Substitutions in a minibinder against an OmpA family protein from Pseudoxanthomas

Target, the OmpA family protein: MAAADVVDGRSARILFDSGSAVVPADTSARLSGVLGTLSADPGKRVRVSGFHDASGDAAANEALAKQRAEAIQQWLVVNGVAADRITLDKPAQTTGSGDADEARRVDVLVE

Starting minibinder, 63 residues: MSKPTIIRKIIFVLEQLKLALENYLDALKNGSGDDKKEAKRIFIKNVPRLTGELEDLIKEYLQ

Backbone model:
């Protein structure tokens, strides 16, 4: 599973702790492929989508999903991706799929 | 790495530290016993790491 993401370099999933928008320690490793792809092709853009698990207060969870996406956006900026190449995508539903550990995430997709 | 780039990274790490502390403070003030335990675990996991990242960036800046 992880090998396909590393080889492709077009997508990454960043997994967060419960209730947290702090950028995880493995973010650099998980986004290294995406950074490489964006560096190699200045015409490509990146879409960043934030999610939460199904537990807790709905309004706080939507704010959390947004905070997670914004944290990853800022991480990309300080790592050299021009802000105008980054789209914060607001999905129709911010509750992530999968179990709680996988639902608490940011999806990053190069287009 | 240029000095302005190092400073931008320092600002980012400081913002992350602030967020981690605010989340823990909120749990201490408003959380259940289980919420406090989880927030403490997350605090212990993240704050020392971010502090180390900040120290490393400051050392790089001073070179």
């Amino acid at each position: 599973m992880a090998a396909a993401d590393v080889v492709d370099g077009r997508s990454a999933r960043i997994l967060f702790d419960s209730g947290s928008a702090v950028v995880p320690a493995d973010t650099s490793a998980r986004l290294s492929g995406v950074l490489g792809t964006l560096s190699a092709d200045p015409g490509k853009r990146v879409r960043v989508s934030g999610f939460h698990d199904a537990s807790g207060d709905a309004a706080a969870n939507e704010a959390l999903a947004k905070q997670r996406a914004e944290a990853i956006q800022q991480w990309l900026v300080v790592n050299g991706v021009a802000a105008d190449r980054i789209t914060l995508d607001k999905p129709a539903q911010t509750t992530g799929s999968g179990d709680a550990d996988e639902a608490r995430r940011v999806d990053v997709l190069v287009e | 790495m240029s000095k302005p780039t190092i400073i931008r990274k320092i600002i980012f790490v400081l913002e992350q530290l602030k967020l981690a502390l605010e989340n823990y403070l909120d749990a201490l003030k408003n959380g259940s016993g289980d919420d406090k335990k989880e927030a403490k675990r997350i605090f212990i996991k993240n704050v020392p790491r971010l502090t180390g990242e900040l120290e490393d960036l400051i050392k790089e800046y001073l070179q």

The site comprised a target loop, Asp17 to Ala25, and a neighbouring helical patch bearing Ala71, Gln74, Trp75, Val78 and Asn79. All structures and binding outcomes here were model predictions, and experiments might show otherwise.

On helix 1 of the starting binder, Lys9 rested on target Val78, and Phe12 on target Val23, Gln74, Trp75 and Val78. Binder Gln16 hydrogen-bonded to the backbone of target Val23, and binder Leu19 lay against target Ala21 and Val22. On helix 2, Arg41 and Lys45 formed salt bridges with target Asp17, which binder Ile42 also contacted. Binder Asn46 met target Val22, while binder Arg49 hydrogen-bonded to the target Val23 backbone and leaned on target Ala25. Each variant was made by substitution in the incumbent, the best binder up to that point.

(1) After substitution of Asn23 to Asp, the binder was predicted to gain affinity over the starting design. This helix 1 residue had grazed target Gly19, Ser20 and Ala21, and aspartate added only a light touch on target Val22. The substitution introduced a negative charge with little change in size, but no firm contact explained the gain. The variant became the incumbent.

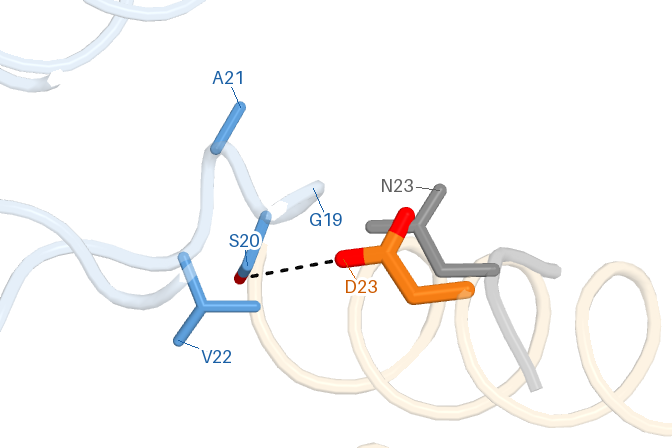
Binder Asn23 to Asp near target Gly19 to Val22, with the old side chain gray, the new one orange and target residues blue. Dashes in these pictures mark polar contacts in a single prediction; a bond that most other predictions lack is treated as absent in the text.

(2) By the model's reckoning, the variant with Lys45 to Arg and Leu50 to Val was a weaker binder than the incumbent. On helix 2, Arg45 kept the salt bridge to target Asp17, while Val50 lost a faint contact with target Val22. Binder Arg41 also lost its salt bridge, and binder Asn46 its packing, suggesting that even conservative substitutions could unsettle their neighbours. Neither was kept.

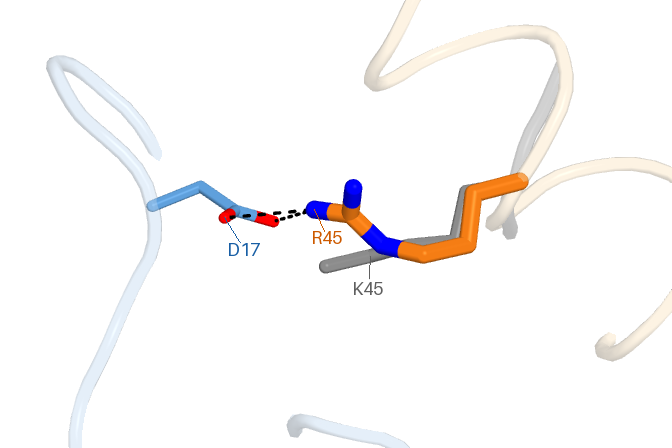
Binder Lys45 to Arg beside target Asp17.

(3) Together, Arg8 to Lys, Lys9 to Phe and Lys37 to Arg were predicted to weaken binding greatly. Binder position 8 still brushed target Val78, and position 37 had no stable contact before or after. Binder Phe9 lay against target Asn79 as well as Val78. These contacts did not account for the loss, and the incumbent stood.

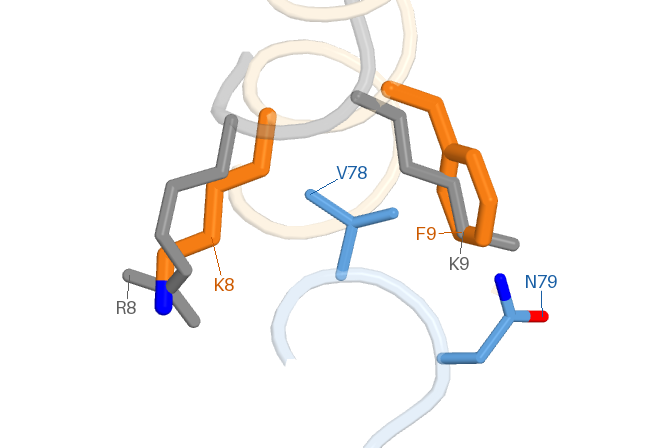
Binder Lys9 to Phe and Arg8 to Lys, with target Val78 and Asn79.

(4) After Leu50 to Tyr, the binder showed a loss in computed affinity relative to the incumbent. Leucine had only skimmed target Val22, whereas tyrosine reached from helix 2 to hydrogen-bond with the target Val23 backbone. Binder Gln16 and Arg49 already engaged that backbone, so the new bond may not have repaid the cost of accommodating the ring. Leu50 was retained.

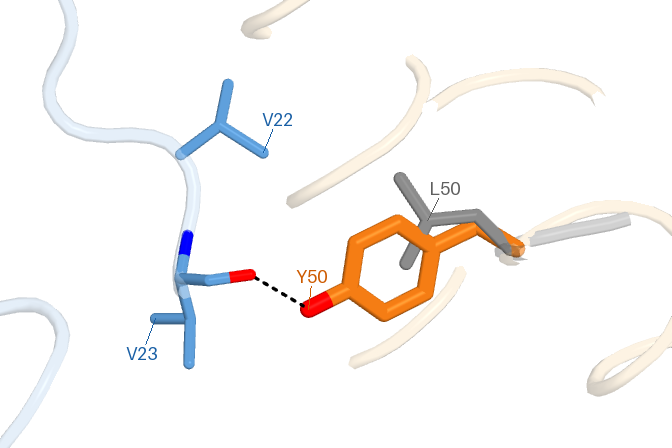
Binder Leu50 to Tyr, with target Val22 and Val23.

(5) The model judged the variant combining Glu15 to Lys, Gln16 to Asn and Asp23 to Glu a stronger binder than the incumbent. Along helix 1, position 15 still had no lasting target contact, and Asn16 preserved the hydrogen bond and packing with target Val23. Where aspartate had merely grazed the loop, Glu23 lay against target Ser20 and hydrogen-bonded to it and to the backbone of target Ala21. Its extra methylene plausibly brought the carboxylate within reach, although this variant alone could not apportion credit. All three substitutions were carried forward.

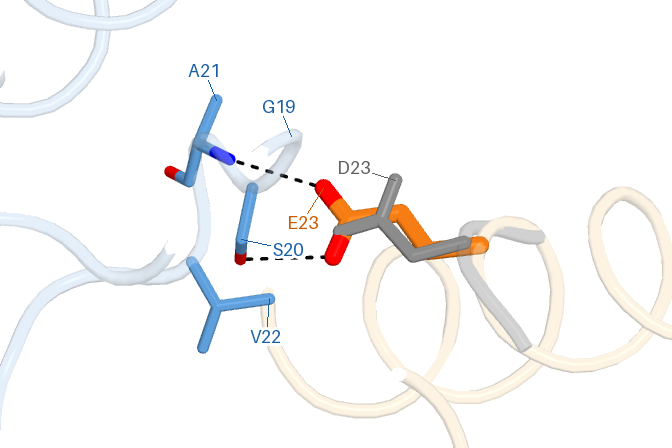
Binder Asp23 to Glu beside target Gly19, Ser20, Ala21 and Val22.

(6) On helix 1, Phe12 to Ser was predicted to weaken binding to the target. The ring had spanned target Val23, Gln74, Trp75 and Val78, of which serine reached only Val78. A small polar side chain probably left this largely hydrophobic patch poorly covered. Phe12 stayed.

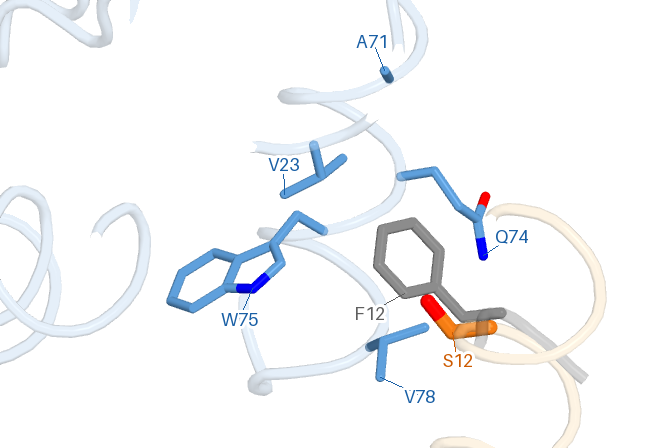
Binder Phe12 to Ser, with target Val23, Ala71, Gln74, Trp75 and Val78.

(7) After Ala20 to Trp, Glu23 to Val and Arg41 to His, predicted affinity fell far below that of the incumbent. The model could not place this variant reliably, so its contacts were unknown. Valine could not supply glutamate's side-chain hydrogen bonds, and mostly neutral histidine was unlikely to sustain the salt bridge to target Asp17. Tryptophan also added bulk where alanine had just reached target Val22. Any of these might have contributed, and none was kept.

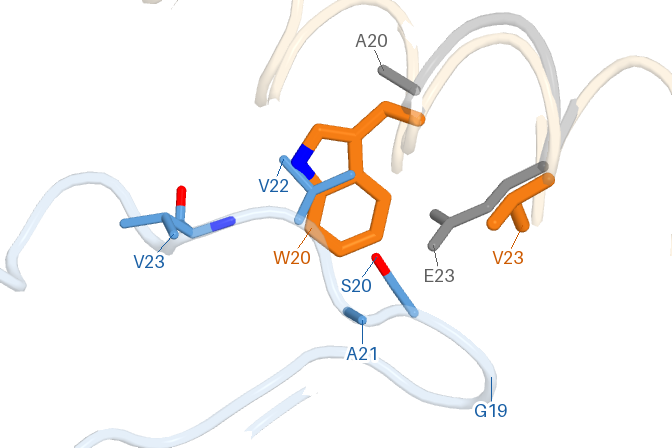
Binder Glu23 to Val and Ala20 to Trp, superposed on the earlier design's pose, with target Gly19 through Val23.

(8) As modelled, the variant with Phe12 to Val, Asn46 to His and Arg49 to Gly was a much weaker binder than the incumbent. Binder Val12 contacted only target Val78, and Gly49 gave up both the bond to the target Val23 backbone and the contact with target Ala25. These losses apparently outweighed any benefit from binder His46, which stayed against target Val22 and added a hydrogen bond to target Asp17. The incumbent was unchanged.

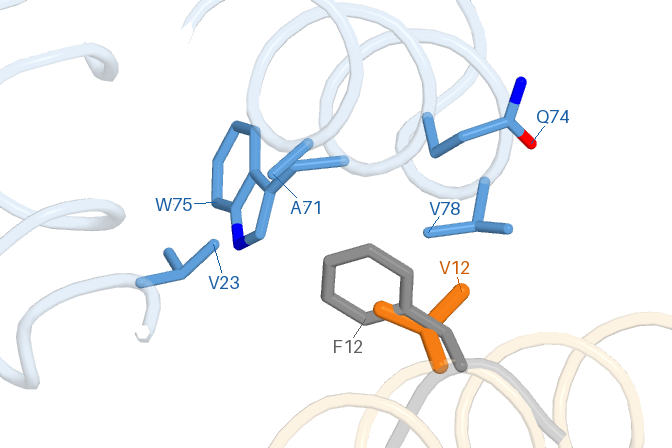
Binder Phe12 to Val, with target Val23, Gln74, Trp75 and Val78.

(9) Across the two helices, Phe12 to Leu, Glu38 to Leu and Arg49 to Ala sharply weakened predicted binding. Binder Leu12 held the helical patch but missed target Val23, and Ala49 lost the backbone hydrogen bond, only brushing target Ala25. Leu38 removed a negative charge near target Asp17, which in principle relieved repulsion. However, binder Arg41 lost its salt bridge and binder Asn46 its packing, so the damage may have been spread over several contacts. The variant was discarded.

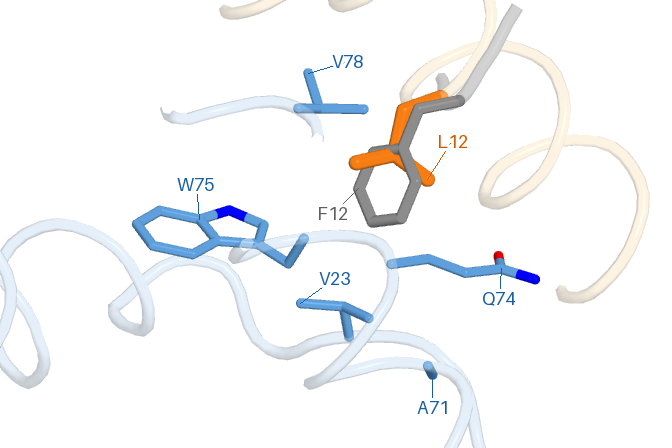
Binder Phe12 to Leu, with target Val23, Gln74, Trp75 and Val78.

(10) After Glu23 to Asp alone, the binder was predicted to lose affinity relative to the incumbent. Aspartate still hydrogen-bonded to target Ser20, but no longer nestled against it or bonded to the target Ala21 backbone. This reversal isolated one substitution from variant 5 and supported the inference that glutamate's length mattered. Glu23 was retained.

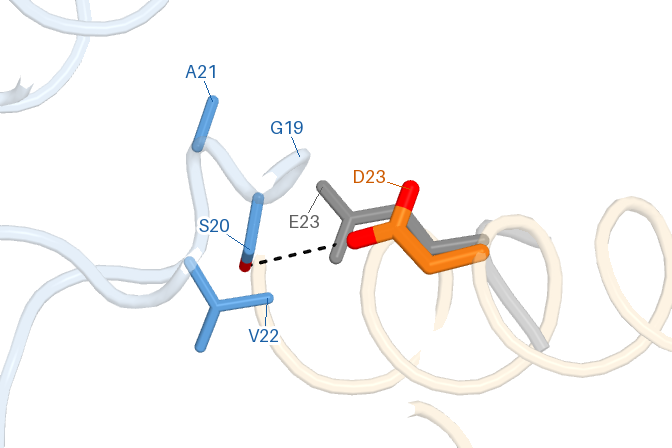
Binder Glu23 to Asp beside target Gly19 through Val22.

(11) By the model's estimate, the Glu23 to Asn variant was a far weaker binder than the incumbent. Both hydrogen bonds disappeared, leaving glancing contacts with target Gly19, Ser20 and Val22. Taken with variants 1 and 10, this placed glutamate above aspartate and aspartate above asparagine, suggesting that both reach and a charged hydrogen-bond acceptor suited the loop. The incumbent stood.

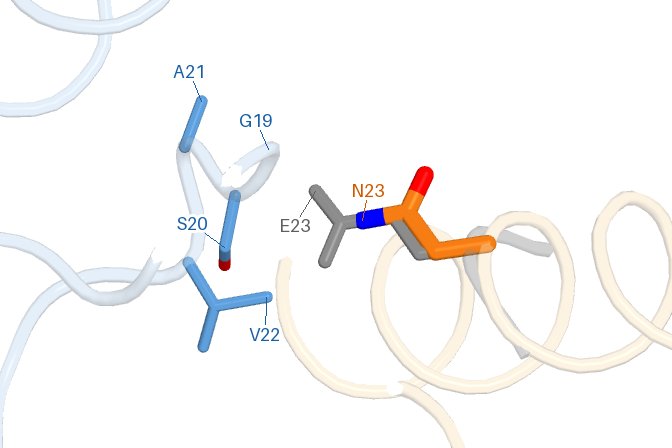
Binder Glu23 to Asn beside target Gly19 through Val22.

(12) On helix 2, Arg41 to Tyr and Lys45 to Asn were predicted to weaken binding greatly. Both salt bridges to target Asp17 vanished, and neither neutral replacement found a stable partner on the target. That carboxylate appeared to need positive charge opposite it, although the two positions' shares could not be separated. Both basic residues were kept.

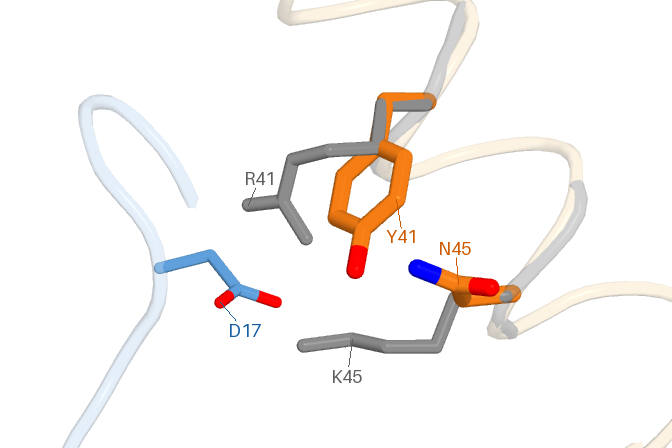
Binder Arg41 to Tyr and Lys45 to Asn, with target Asp17.

(13) After Phe12 to Arg, the binder showed a large loss in modelled affinity relative to the incumbent. Arginine lay against target Trp75 and Val78 but lost target Val23 and Gln74. The drop exceeded that with serine, perhaps because placing a charge against a hydrophobic surface cost more than leaving it uncovered. The variant was dropped.

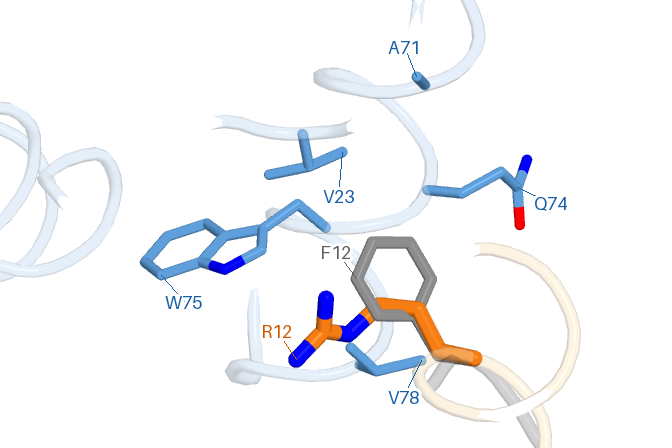
Binder Phe12 to Arg, with target Val23, Gln74, Trp75 and Val78.

(14) The model rated the variant with Asn16 to Gln, Glu23 to Asp and Ile42 to Val a weaker binder than the incumbent. Binder Gln16 maintained the contacts with target Val23, and Val42 the contact with target Asp17, but Asp23 only skimmed the loop. Given variant 10, the shorter acid was the likeliest cause. None of the three was carried forward.

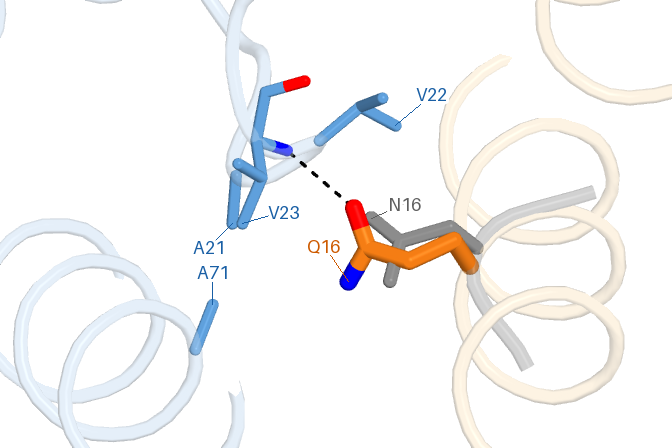
Binder Asn16 to Gln, with target Ala21, Val22, Val23 and Ala71.

(15) In helix 2 of the binder, Ile42 to Arg and Arg49 to Ala weakened predicted binding. Arg42 stayed against target Asp17, added contact with target Ser20 and hydrogen-bonded to the target Ser18 backbone. Ala49, however, let go of target Val23 and Ala25, and binder Asn46 lost its packing on target Val22. The gains at one end of the loop seemingly failed to offset the losses at the other, and the incumbent remained.

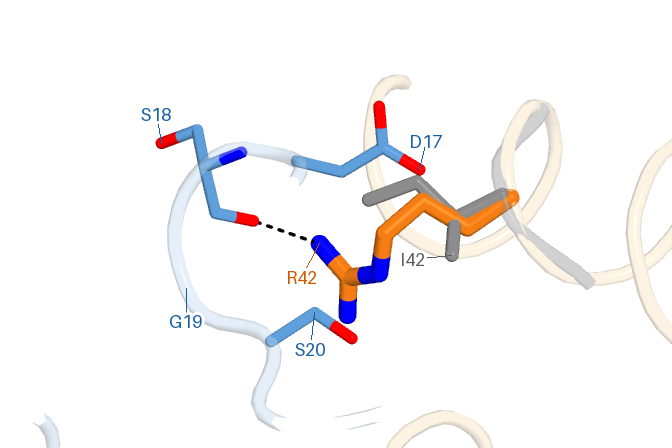
Binder Ile42 to Arg beside target Asp17 through Ser20.

(16) After Phe12 to Leu, Asn16 to Leu and Glu23 to Asn, the binder was expected to have much lower affinity than the incumbent. Binder Leu12 lost contact with target Val23, while Leu16 still touched that residue but had no side-chain amide to bond with its backbone. Binder Asn23 forfeited the bonds to target Ser20 and Ala21. That substitution alone had been very costly, so the leucines' effects were unresolved. The variant was set aside.

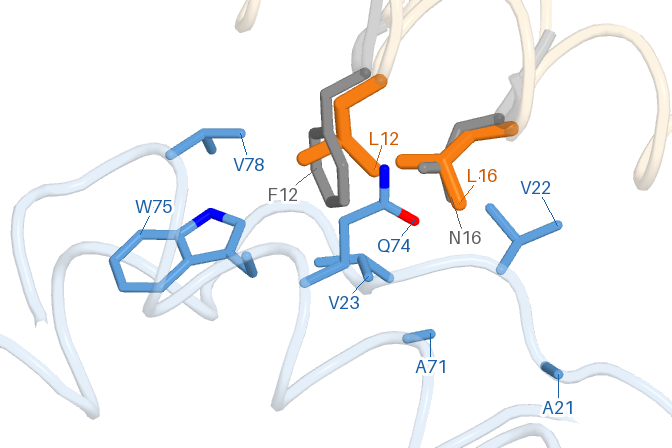
Binder Phe12 to Leu and Asn16 to Leu, with target Ala21 through Val23, Gln74, Trp75 and Val78.

(17) By the model's reckoning, the variant with Asn16 to Gln and Leu62 to Asn was a stronger binder than the incumbent. Binder Gln16 made the same hydrogen bond and packing with target Val23 as asparagine had. Position 62, near the end of helix 2, had no persistent target contact in either form. The contacts therefore did not explain the gain, and neither substitution could be credited alone. Both were carried forward.

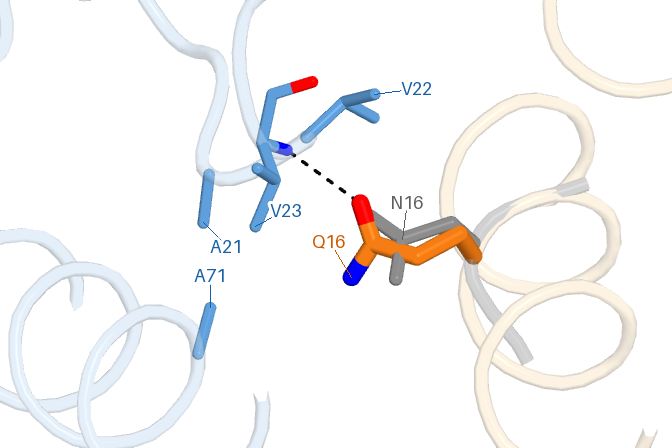
Binder Asn16 to Gln near target Ala21, Val22, Val23 and Ala71.

(18) In combination, Glu23 to Asn and Asn62 to Leu were predicted to weaken binding severely. Binder Asn23 exchanged glutamate's hydrogen bonds for faint contacts with target Gly19, Ser20 and Ala21, while position 62 remained outside the interface. The resemblance to variant 11 pointed to position 23, without excluding an effect of Leu62. Neither substitution was kept.

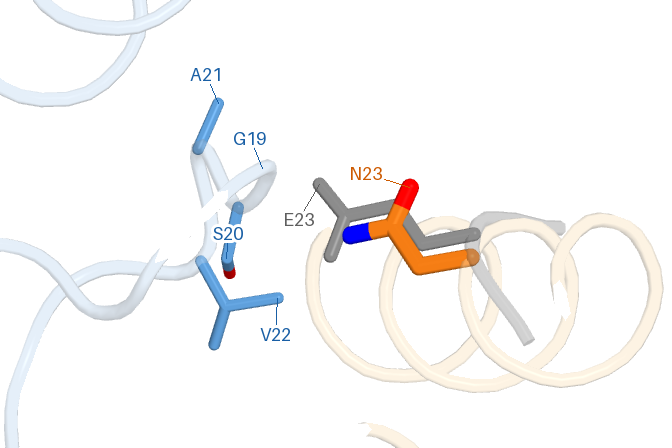
Binder Glu23 to Asn near target Gly19 through Val22.

The best design overall was variant 17: MSKPTIIRKIIFVLKQLKLALEEYLDALKNGSGDDKKEAKRIFIKNVPRLTGELEDLIKEYNQ

It differed from the start by Glu15 to Lys, Asn23 to Glu and Leu62 to Asn. It was predicted to bind far better than the starting design, and its interface was modelled with confidence.

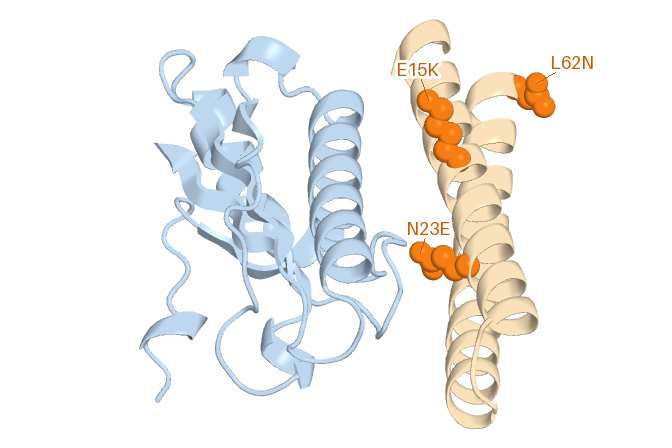
The final complex, with the target pale blue, the binder pale orange and side chains differing from the start as orange spheres.

Against this target, the predictions favored a binder that combined hydrogen bonds along the loop with hydrophobic cover of the helical patch. Single substitutions gave the clearest evidence, supporting a long acidic side chain, glutamate, at binder position 23 to reach target Ser20 and the Ala21 backbone, and phenylalanine at binder position 12 to cover target Gln74, Trp75 and Val78. Combined substitutions suggested keeping binder Arg41 and Lys45 opposite target Asp17, and binder Arg49 at the target Val23 backbone. An amide at binder position 16 bonded to that same backbone, while binder Lys9, Leu19, Ile42 and Asn46 supplied the surrounding packing.

The predictions disfavored a shorter or neutral residue at binder position 23, a small polar or positively charged one at position 12, tyrosine at position 50, and variants that neutralized the basic pair or truncated Arg49. They generally favored preserving these contacts over trading them for new ones elsewhere.